Annotated walk-through: a nanobody against the 23S rRNA (pseudouridine1915-N3)-methyltransferase

The target is 23S rRNA (pseudouridine1915-N3)-methyltransferase from Clostridiaceae, an enzyme that methylates one modified base of ribosomal RNA. The sequence used here may be only one domain of it.

Target sequence: MNQNFEVRIIAVGKLKESYLREAEDKLSTLLRKKVKLTLWEVPDEKTKEGASEKEIEKVKTLEGKKMLKHFLPSGKIVAMDLRGKKLKSGEFKRMIKKFSEEETAVQFVIGGSLGLSEEILSMAHQKISFGEMTYPHQLFRIMLLEELVKIEDRV

The site combines three kinds of surface. Helices supply R21, E24, D25, S28, T29, R32, H70 and R141, a run in which positive and negative side chains sit close together. Strands supply L37, T38, L39, W40, E41 and V42, which offer nonpolar surface and exposed backbone. Loops add K14 and P43.

The binder is a nanobody, a single antibody domain that touches its target mainly through three loops, CDR1, CDR2 and CDR3. Residues in both chains are numbered sequentially along the sequence shown, not by an antibody scheme.

Starting binder sequence: QVQLVESGGGLVQAGGSLRLSCAASERISLNYSMGWFRQAPGKEREFVAAISWNDGSTDYADSVKGRFTISRDNNKNTISLQMNSLKPEDTAVYYCAAFRQGLDYSDLDEVDHWGQGTQVTVSS

Predicted complex (target, then binder):
Amino acid sequence: MNQNFEVRIIAVGKLKESYLREAEDKLSTLLRKKVKLTLWEVPDEKTKEGASEKEIEKVKTLEGKKMLKHFLPSGKIVAMDLRGKKLKSGEFKRMIKKFSEEETAVQFVIGGSLGLSEEILSMAHQKISFGEMTYPHQLFRIMLLEELVKIEDRV
Amino acid sequence: QVQLVESGGGLVQAGGSLRLSCAASERISLNYSMGWFRQAPGKEREFVAAISWNDGSTDYADSVKGRFTISRDNNKNTISLQMNSLKPEDTAVYYCAAFRQGLDYSDLDEVDHWGQGTQVTVSS
Repeated sequence: MNQNFEVRIIAVGKLKESYLREAEDKLSTLLRKKVKLTLWEVPDEKTKEGASEKEIEKVKTLEGKKMLKHFLPSGKIVAMDLRGKKLKSGEFKRMIKKFSEEETAVQFVIGGSLGLSEEILSMAHQKISFGEMTYPHQLFRIMLLEELVKIEDRV
Repeated sequence: QVQLVESGGGLVQAGGSLRLSCAASERISLNYSMGWFRQAPGKEREFVAAISWNDGSTDYADSVKGRFTISRDNNKNTISLQMNSLKPEDTAVYYCAAFRQGLDYSDLDEVDHWGQGTQVTVSS
């Protein structure tokens, strides 16, 4: 990876806890030594507990439209989705290295607590998951940054 | 804790110019934008201009486009607002702000850091 390769992260929702914001900023600083990094944090939409299926789909759609404004015109789109492929760190590293050789950018999209809209999912070139355990959605961007920072230039 | 300190406010005649500056007490993450909001007496605080700390891209409120220019100096952790062709309607307290990229400028509660404000008064 190099400074001519862009990693874009488009995430729904603000990290509320200061230690998460500090971790994100520190990991972002480390990653920026290797690539051009942009991080877009779009507002989540409020939902009531027990919301109807129609209300849930409306929230996801509105969040998705906010994310679309920040997409790059080209480059791979990777969605963080529970139904996505479960990659080991080595597999993730190889995928990103291949993208950096073939593309100018990769874009990671991370939905809010209700997940990503169908429109956003239909645009994804890859869908990946960090496993079967349910994590707070705010941790996914920290986990993603850590995996990206761990990518080394050695064989 | 990041602290934002504004300077450069004052009294100026209509048609005149003024330059505001804002310094951050410590290095700002490249995940942030910095910008200016303003509040006239009896009005809601409103967006004026923003600049990305990452790539320097700018955004302006329609009411100030072509008259105001925001700039940054990442090494000094500062932004500036050059205000030209000032009008009485520009009279307000101007607040420096730091916030994450992607902010809806109407969501004032989502701004991470506010300065104390500096008064700009434009006389006719």

The structures are models, and every verdict on binding comes from a computed score of the interface, not from a measurement. Each variant is compared with the reference, meaning the best design so far, which at first is the starting binder.

The first variant carries two mutations, N54K in CDR2 and D104S in CDR3. Predicted binding is greatly reduced, so the reference stays. In the reference, the binder's N54 side chain hydrogen-bonds to the backbone of target L37. K54 instead hydrogen-bonds to T38 and rests against it, while position 104 has only a light contact with P43 before and after. Elsewhere, the binder's E110 loses its salt bridge with K14 and ends up near D44. Two negative charges that close probably repel, though the model cannot say which mutation is responsible.

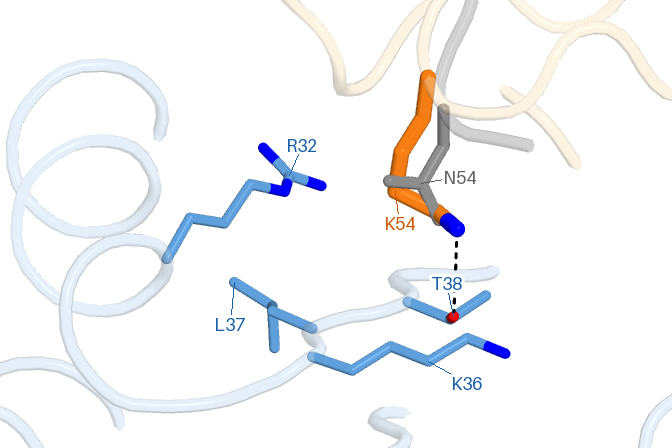
Close-up of N54K, with the old side chain in gray, the new one in orange and target residues R32, K36, L37 and T38 in blue. These views use one predicted model apiece and draw its polar contacts as dashes; a bond that most other predictions lack is treated as absent in the text.

Next come L30E in CDR1 and G102K in CDR3, made together. The pair is predicted to be strongly deleterious, and the reference is kept. L30 lies against target R32, and G102 lightly touches W40, E41, V42, P43 and H70. The variant's pose is too uncertain to read new contacts from it. A plausible reason for the loss is size: glycine has no side chain, and a long lysine may not fit where G102 sits so near the target. The effect of L30E cannot be separated from that.

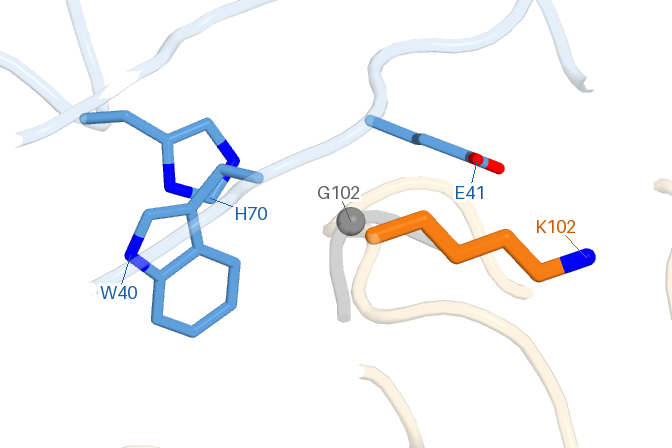
Close-up of G102K, with target residues W40, E41 and H70.

The third variant has one mutation, D112T, in CDR3. Predicted binding is reduced, plainly but not drastically, and the reference does not change. D112 forms salt bridges with K14 and R21 of the target, whereas T112 makes no steady contact. The binder's R100 also shifts, leaving R21 and coming close to R141, another positive charge. The simplest inference is that threonine, being uncharged, cannot replace the aspartate's attraction to two basic residues.

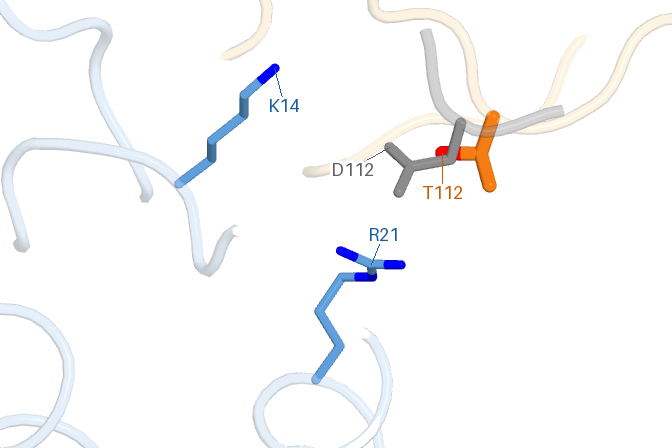
Close-up of D112T, with target residues K14 and R21.

Three mutations follow together: Y32T in CDR1, N54V in CDR2 and V111I in CDR3. The modelled interface deteriorates badly, and the reference carries on. Y32 has slight contact with R21 and D25, N54 holds its hydrogen bond to the backbone of L37, and V111 has no steady contact with the target. The new side chains cannot be placed reliably. Valine's side chain cannot form the hydrogen bond that asparagine makes, which may contribute, but the three effects remain tangled.

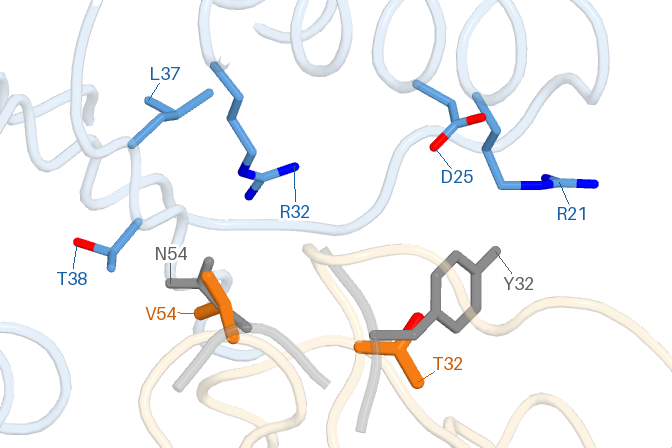
Close-up of N54V and Y32T, with target residues R21, D25, R32, L37 and T38.

The next variant is S29D, a single mutation in CDR1. It is predicted to weaken binding, by a plain margin, so the reference remains. S29 hydrogen-bonds to target D25 and lies against it. D29 still lies against D25, but now one negative charge faces another, and the hydrogen bond is gone. The binder's D112 also loses its salt bridge with R21. Repulsion between the two acids is the likely cause.

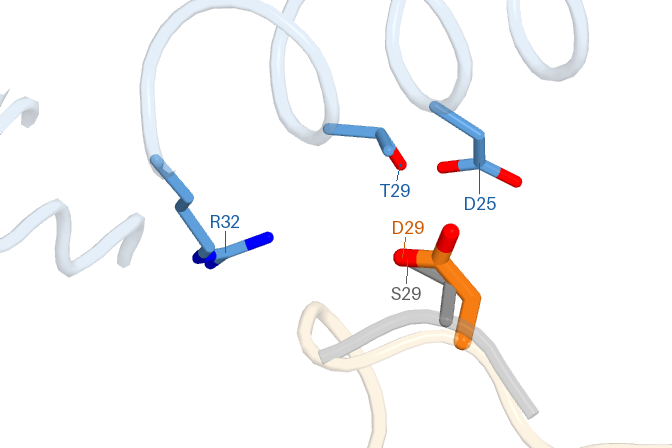
Close-up of S29D, with target residues D25, T29 and R32.

The same position is then changed to asparagine, S29N. Predicted binding is unchanged, and the reference is retained. The binder's N29 still lies against D25, now hydrogen-bonds to that residue's backbone, and adds a hydrogen bond to the target's T29. Asparagine is polar like serine and carries no charge, which probably explains why it is tolerated beside D25. The extra hydrogen bond brings no predicted gain.

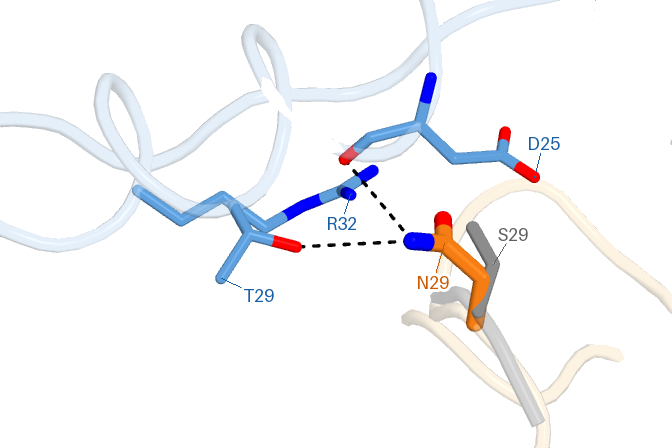
Close-up of S29N, with target residues D25, T29 and R32.

Three neighbouring CDR1 residues change at once in the next variant: L30I, N31E and Y32N. Predicted binding falls sharply, and the reference stands. N31 is the busiest of the three, with hydrogen bonds to D25, S28 and R32 and a contact with L39. L30 lies against R32, and Y32 lightly touches R21 and D25. No reliable new pose is available. N31E puts a negative charge where the reference meets D25, so repulsion is a reasonable suspicion, but the other two mutations may matter as much.

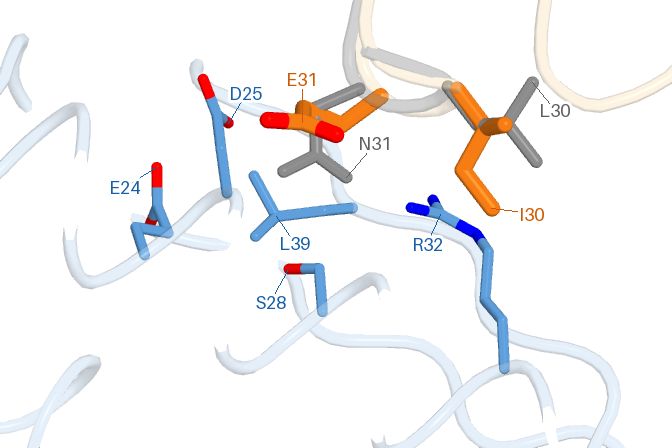
Close-up of N31E and L30I, laid onto the earlier design's pose, with target residues E24, D25, S28, R32 and L39.

In CDR3, E110Q and D112S are now made together. The pair is predicted to be strongly deleterious, leaving the reference in place. E110 forms a salt bridge with target K14, and its backbone also hydrogen-bonds to K14, while D112 forms salt bridges with K14 and R21. The variant's contacts cannot be trusted, but the mutations remove two negative charges from a basic patch. That loss of attraction probably hurts, without showing how much each position contributes.

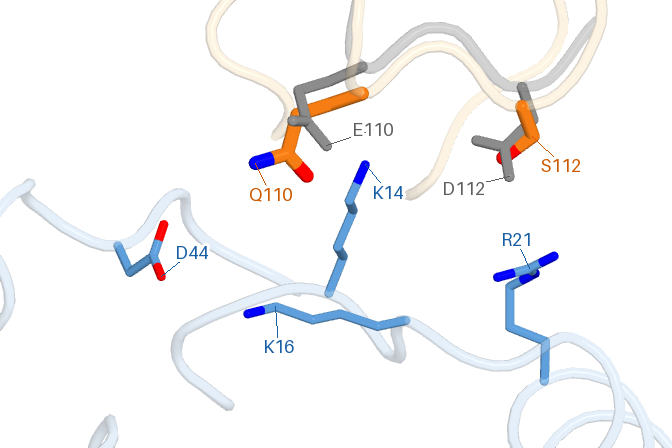
Close-up of E110Q and D112S, with target residues K14, K16, R21 and D44.

The next variant combines N54L in CDR2 with F99M and Y105T in CDR3. Predicted binding is far weaker, and the reference is not replaced. Of the three original residues, only N54 has a steady target contact, its hydrogen bond to the backbone of L37, which leucine's side chain cannot make. F99 and Y105 have none, so any effect they have would be indirect. With no dependable pose, the contacts do not settle which mutation matters.

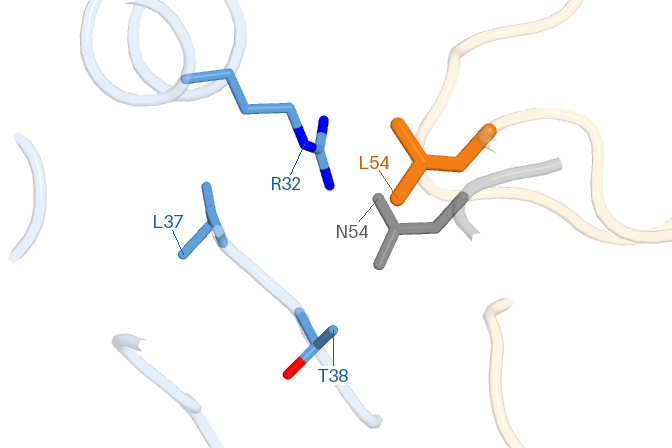
Close-up of N54L, with target residues R32, L37 and T38.

Another triple variant joins N31Q and Y32E in CDR1 with Q101M in CDR3. The modelled interface deteriorates severely, so the reference persists. N31 has its hydrogen bonds to D25, S28 and R32, and Y32 its slight contact with R21 and D25. Q101 lies against W40, hydrogen-bonds through its side chain to the backbone of L39, and pairs backbone to backbone with E41. Methionine's side chain cannot supply that bond to L39, which may be part of the cost. The new pose is unreliable, and no single mutation can be blamed.

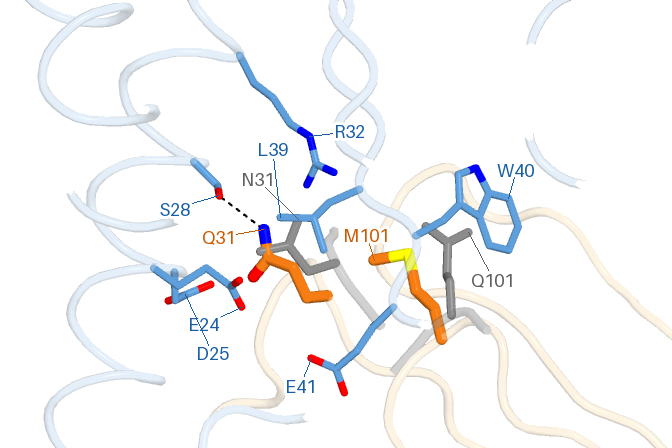
Close-up of N31Q and Q101M, with target residues E24, D25, S28, R32, L39, W40 and E41.

L30T in CDR1 is next combined with R100E and G102S in CDR3. This variant is predicted to bind much more weakly, and the reference holds. R100 forms salt bridges with E24, D25 and E41, although it also sits near the positive R21. Glutamate reverses the charge in front of three acids, so repulsion is the most natural inference. L30 and G102 change too, and the uncertain pose does not separate their shares.

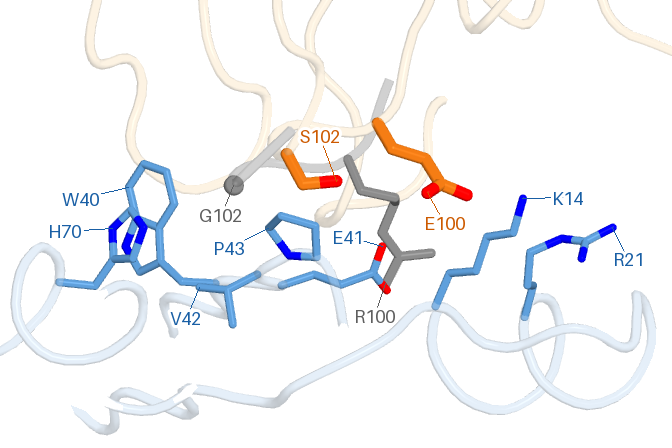
Close-up of R100E and G102S, with target residues K14, R21, W40, E41, V42, P43 and H70.

N31D now tests position 31 alone. The mutation is predicted to be strongly deleterious, and the reference is unchanged. N31 hydrogen-bonds to D25, S28 and R32 and rests against L39. Aspartate is nearly the same size as asparagine but negatively charged, so the likely problem is repulsion from D25. The new contacts themselves cannot be read with confidence.

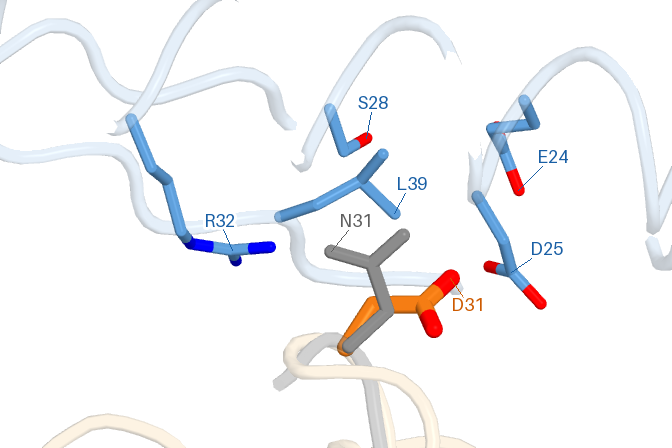
Close-up of N31D, laid onto the earlier design's pose, with target residues E24, D25, S28, R32 and L39.

Two CDR3 mutations come next, L103T and E110Q. Predicted binding is improved, by a plain margin, and this variant becomes the new reference. Position 103 keeps only a slight contact with E41. Q110 retains the backbone hydrogen bond to K14 but gives up the salt bridge, and its side chain rests against P43 instead. The contacts do not fully explain the gain. They do suggest that a negative charge at 110 is dispensable while D112 is present.

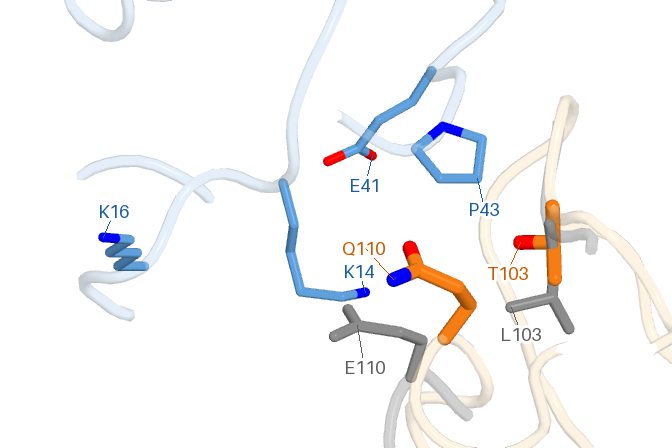
Close-up of E110Q and L103T, with target residues K14, K16, E41 and P43.

On this reference, N54L and S57N in CDR2 are combined with D109N in CDR3. The variant is predicted to strengthen binding, again plainly, and it becomes the reference. L54 loses the hydrogen bond to the backbone of L37 and has only light contact with R32, L37 and T38. Positions 57 and 109 have no steady target contact before or after, and R100 loses its salt bridge with E41. The listed contacts therefore do not account for the improvement, and none of the three mutations can claim it.

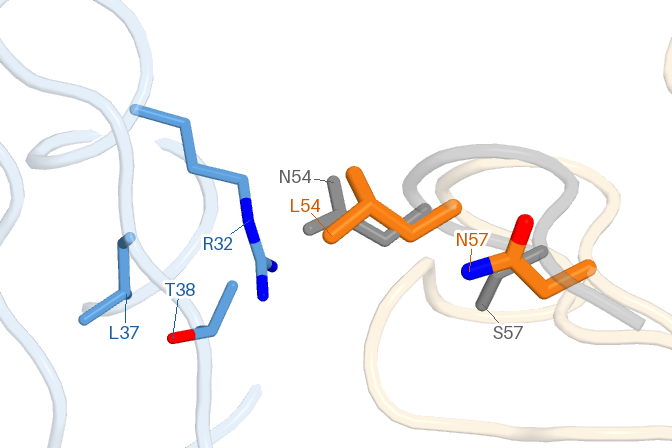
Close-up of N54L and S57N, with target residues R32, L37 and T38.

The next variant pairs R100K with D112Q, both in CDR3. Predicted binding drops steeply, and the reference is kept. R100 now forms salt bridges with E24 and D25 and lies against E41, while D112 forms one with K14. Lysine preserves the positive charge at 100, but glutamine removes the negative charge at 112. Losing the attraction to K14 is a likely contributor, though the pose is unreliable and R100K may also do harm.

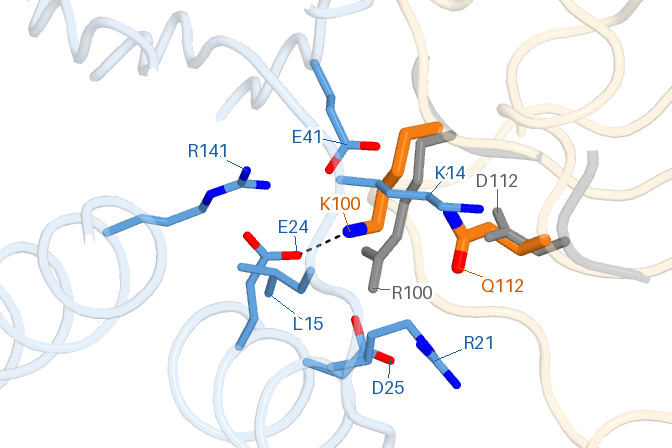
Close-up of R100K and D112Q, with target residues K14, L15, R21, E24, D25, E41 and R141.

Position 100 then changes alone, R100H. The modelled interface improves, by a plain margin, and the variant is carried forward as the reference. The arginine's salt bridges with E24 and D25 disappear. In their place, H100 rests against R21, L39 and E41 and hydrogen-bonds to E24. Around it, the binder's Y32 gains a hydrogen bond to R21, and N31 touches L39 but loses its bond to D25. The backbone hydrogen bond to K14 passes from Q110 to N109. A likely reason is that histidine, smaller than arginine and aromatic, fits among these mixed neighbours without bringing a full positive charge up to R21.

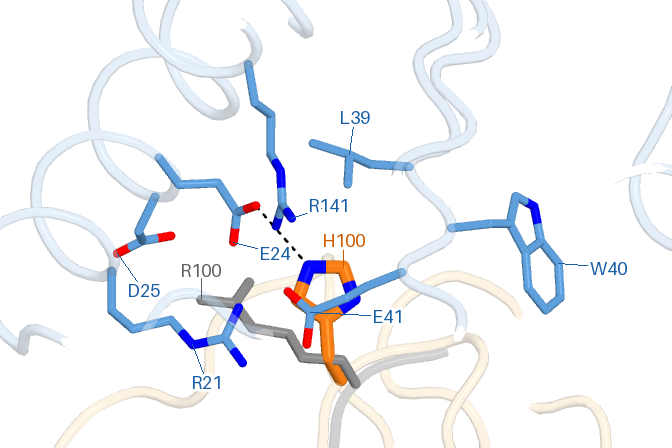
Close-up of R100H, with target residues R21, E24, D25, L39, W40, E41 and R141.

This last variant is the best design overall, and its predicted binding is far better than that of the starting binder. It carries N54L, S57N, R100H, L103T, D109N and E110Q.

Final binder sequence: QVQLVESGGGLVQAGGSLRLSCAASERISLNYSMGWFRQAPGKEREFVAAISWLDGNTDYADSVKGRFTISRDNNKNTISLQMNSLKPEDTAVYYCAAFHQGTDYSDLNQVDHWGQGTQVTVSS

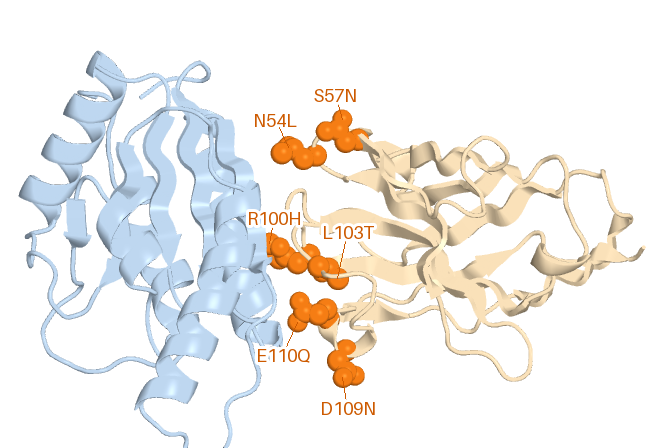
The whole final complex, with the target in pale blue, the binder in pale orange and the side chains that differ from the start as orange spheres.

What this target wants, as far as the predictions show, is a binder that matches its patchwork of charges. In CDR1, they favor a small, uncharged polar residue at 29: serine and asparagine score alike beside D25, while aspartate is worse. They favor asparagine at 31, in contact with S28, R32 and L39, and aspartate there is strongly disfavored even alone. L30, against R32, and Y32, which hydrogen-bonds to R21 in the final model, are best kept for now, since their replacements appeared only in failing groups.

In CDR3, the predictions favor an acid at 112, facing K14 and R21. Threonine alone weakens the modelled interface, and serine and glutamine fail in combination with other mutations. At 100, histidine is the best side chain tried, among R21, E24, L39 and E41; glutamate and lysine both came in failing groups. Glutamine suits 110, beside P43, provided D112 stays. Q101, which meets W40 and E41, and G102 are sensible to leave alone, although neither was tested by itself.

Position 54 is less settled. Lysine, valine and leucine each appeared in a failing group, yet leucine also belongs to a group that improves the prediction, so its partners or the background must matter. The clearest thing to avoid is a new negative charge facing D25, followed by the loss of the one that faces K14 and R21.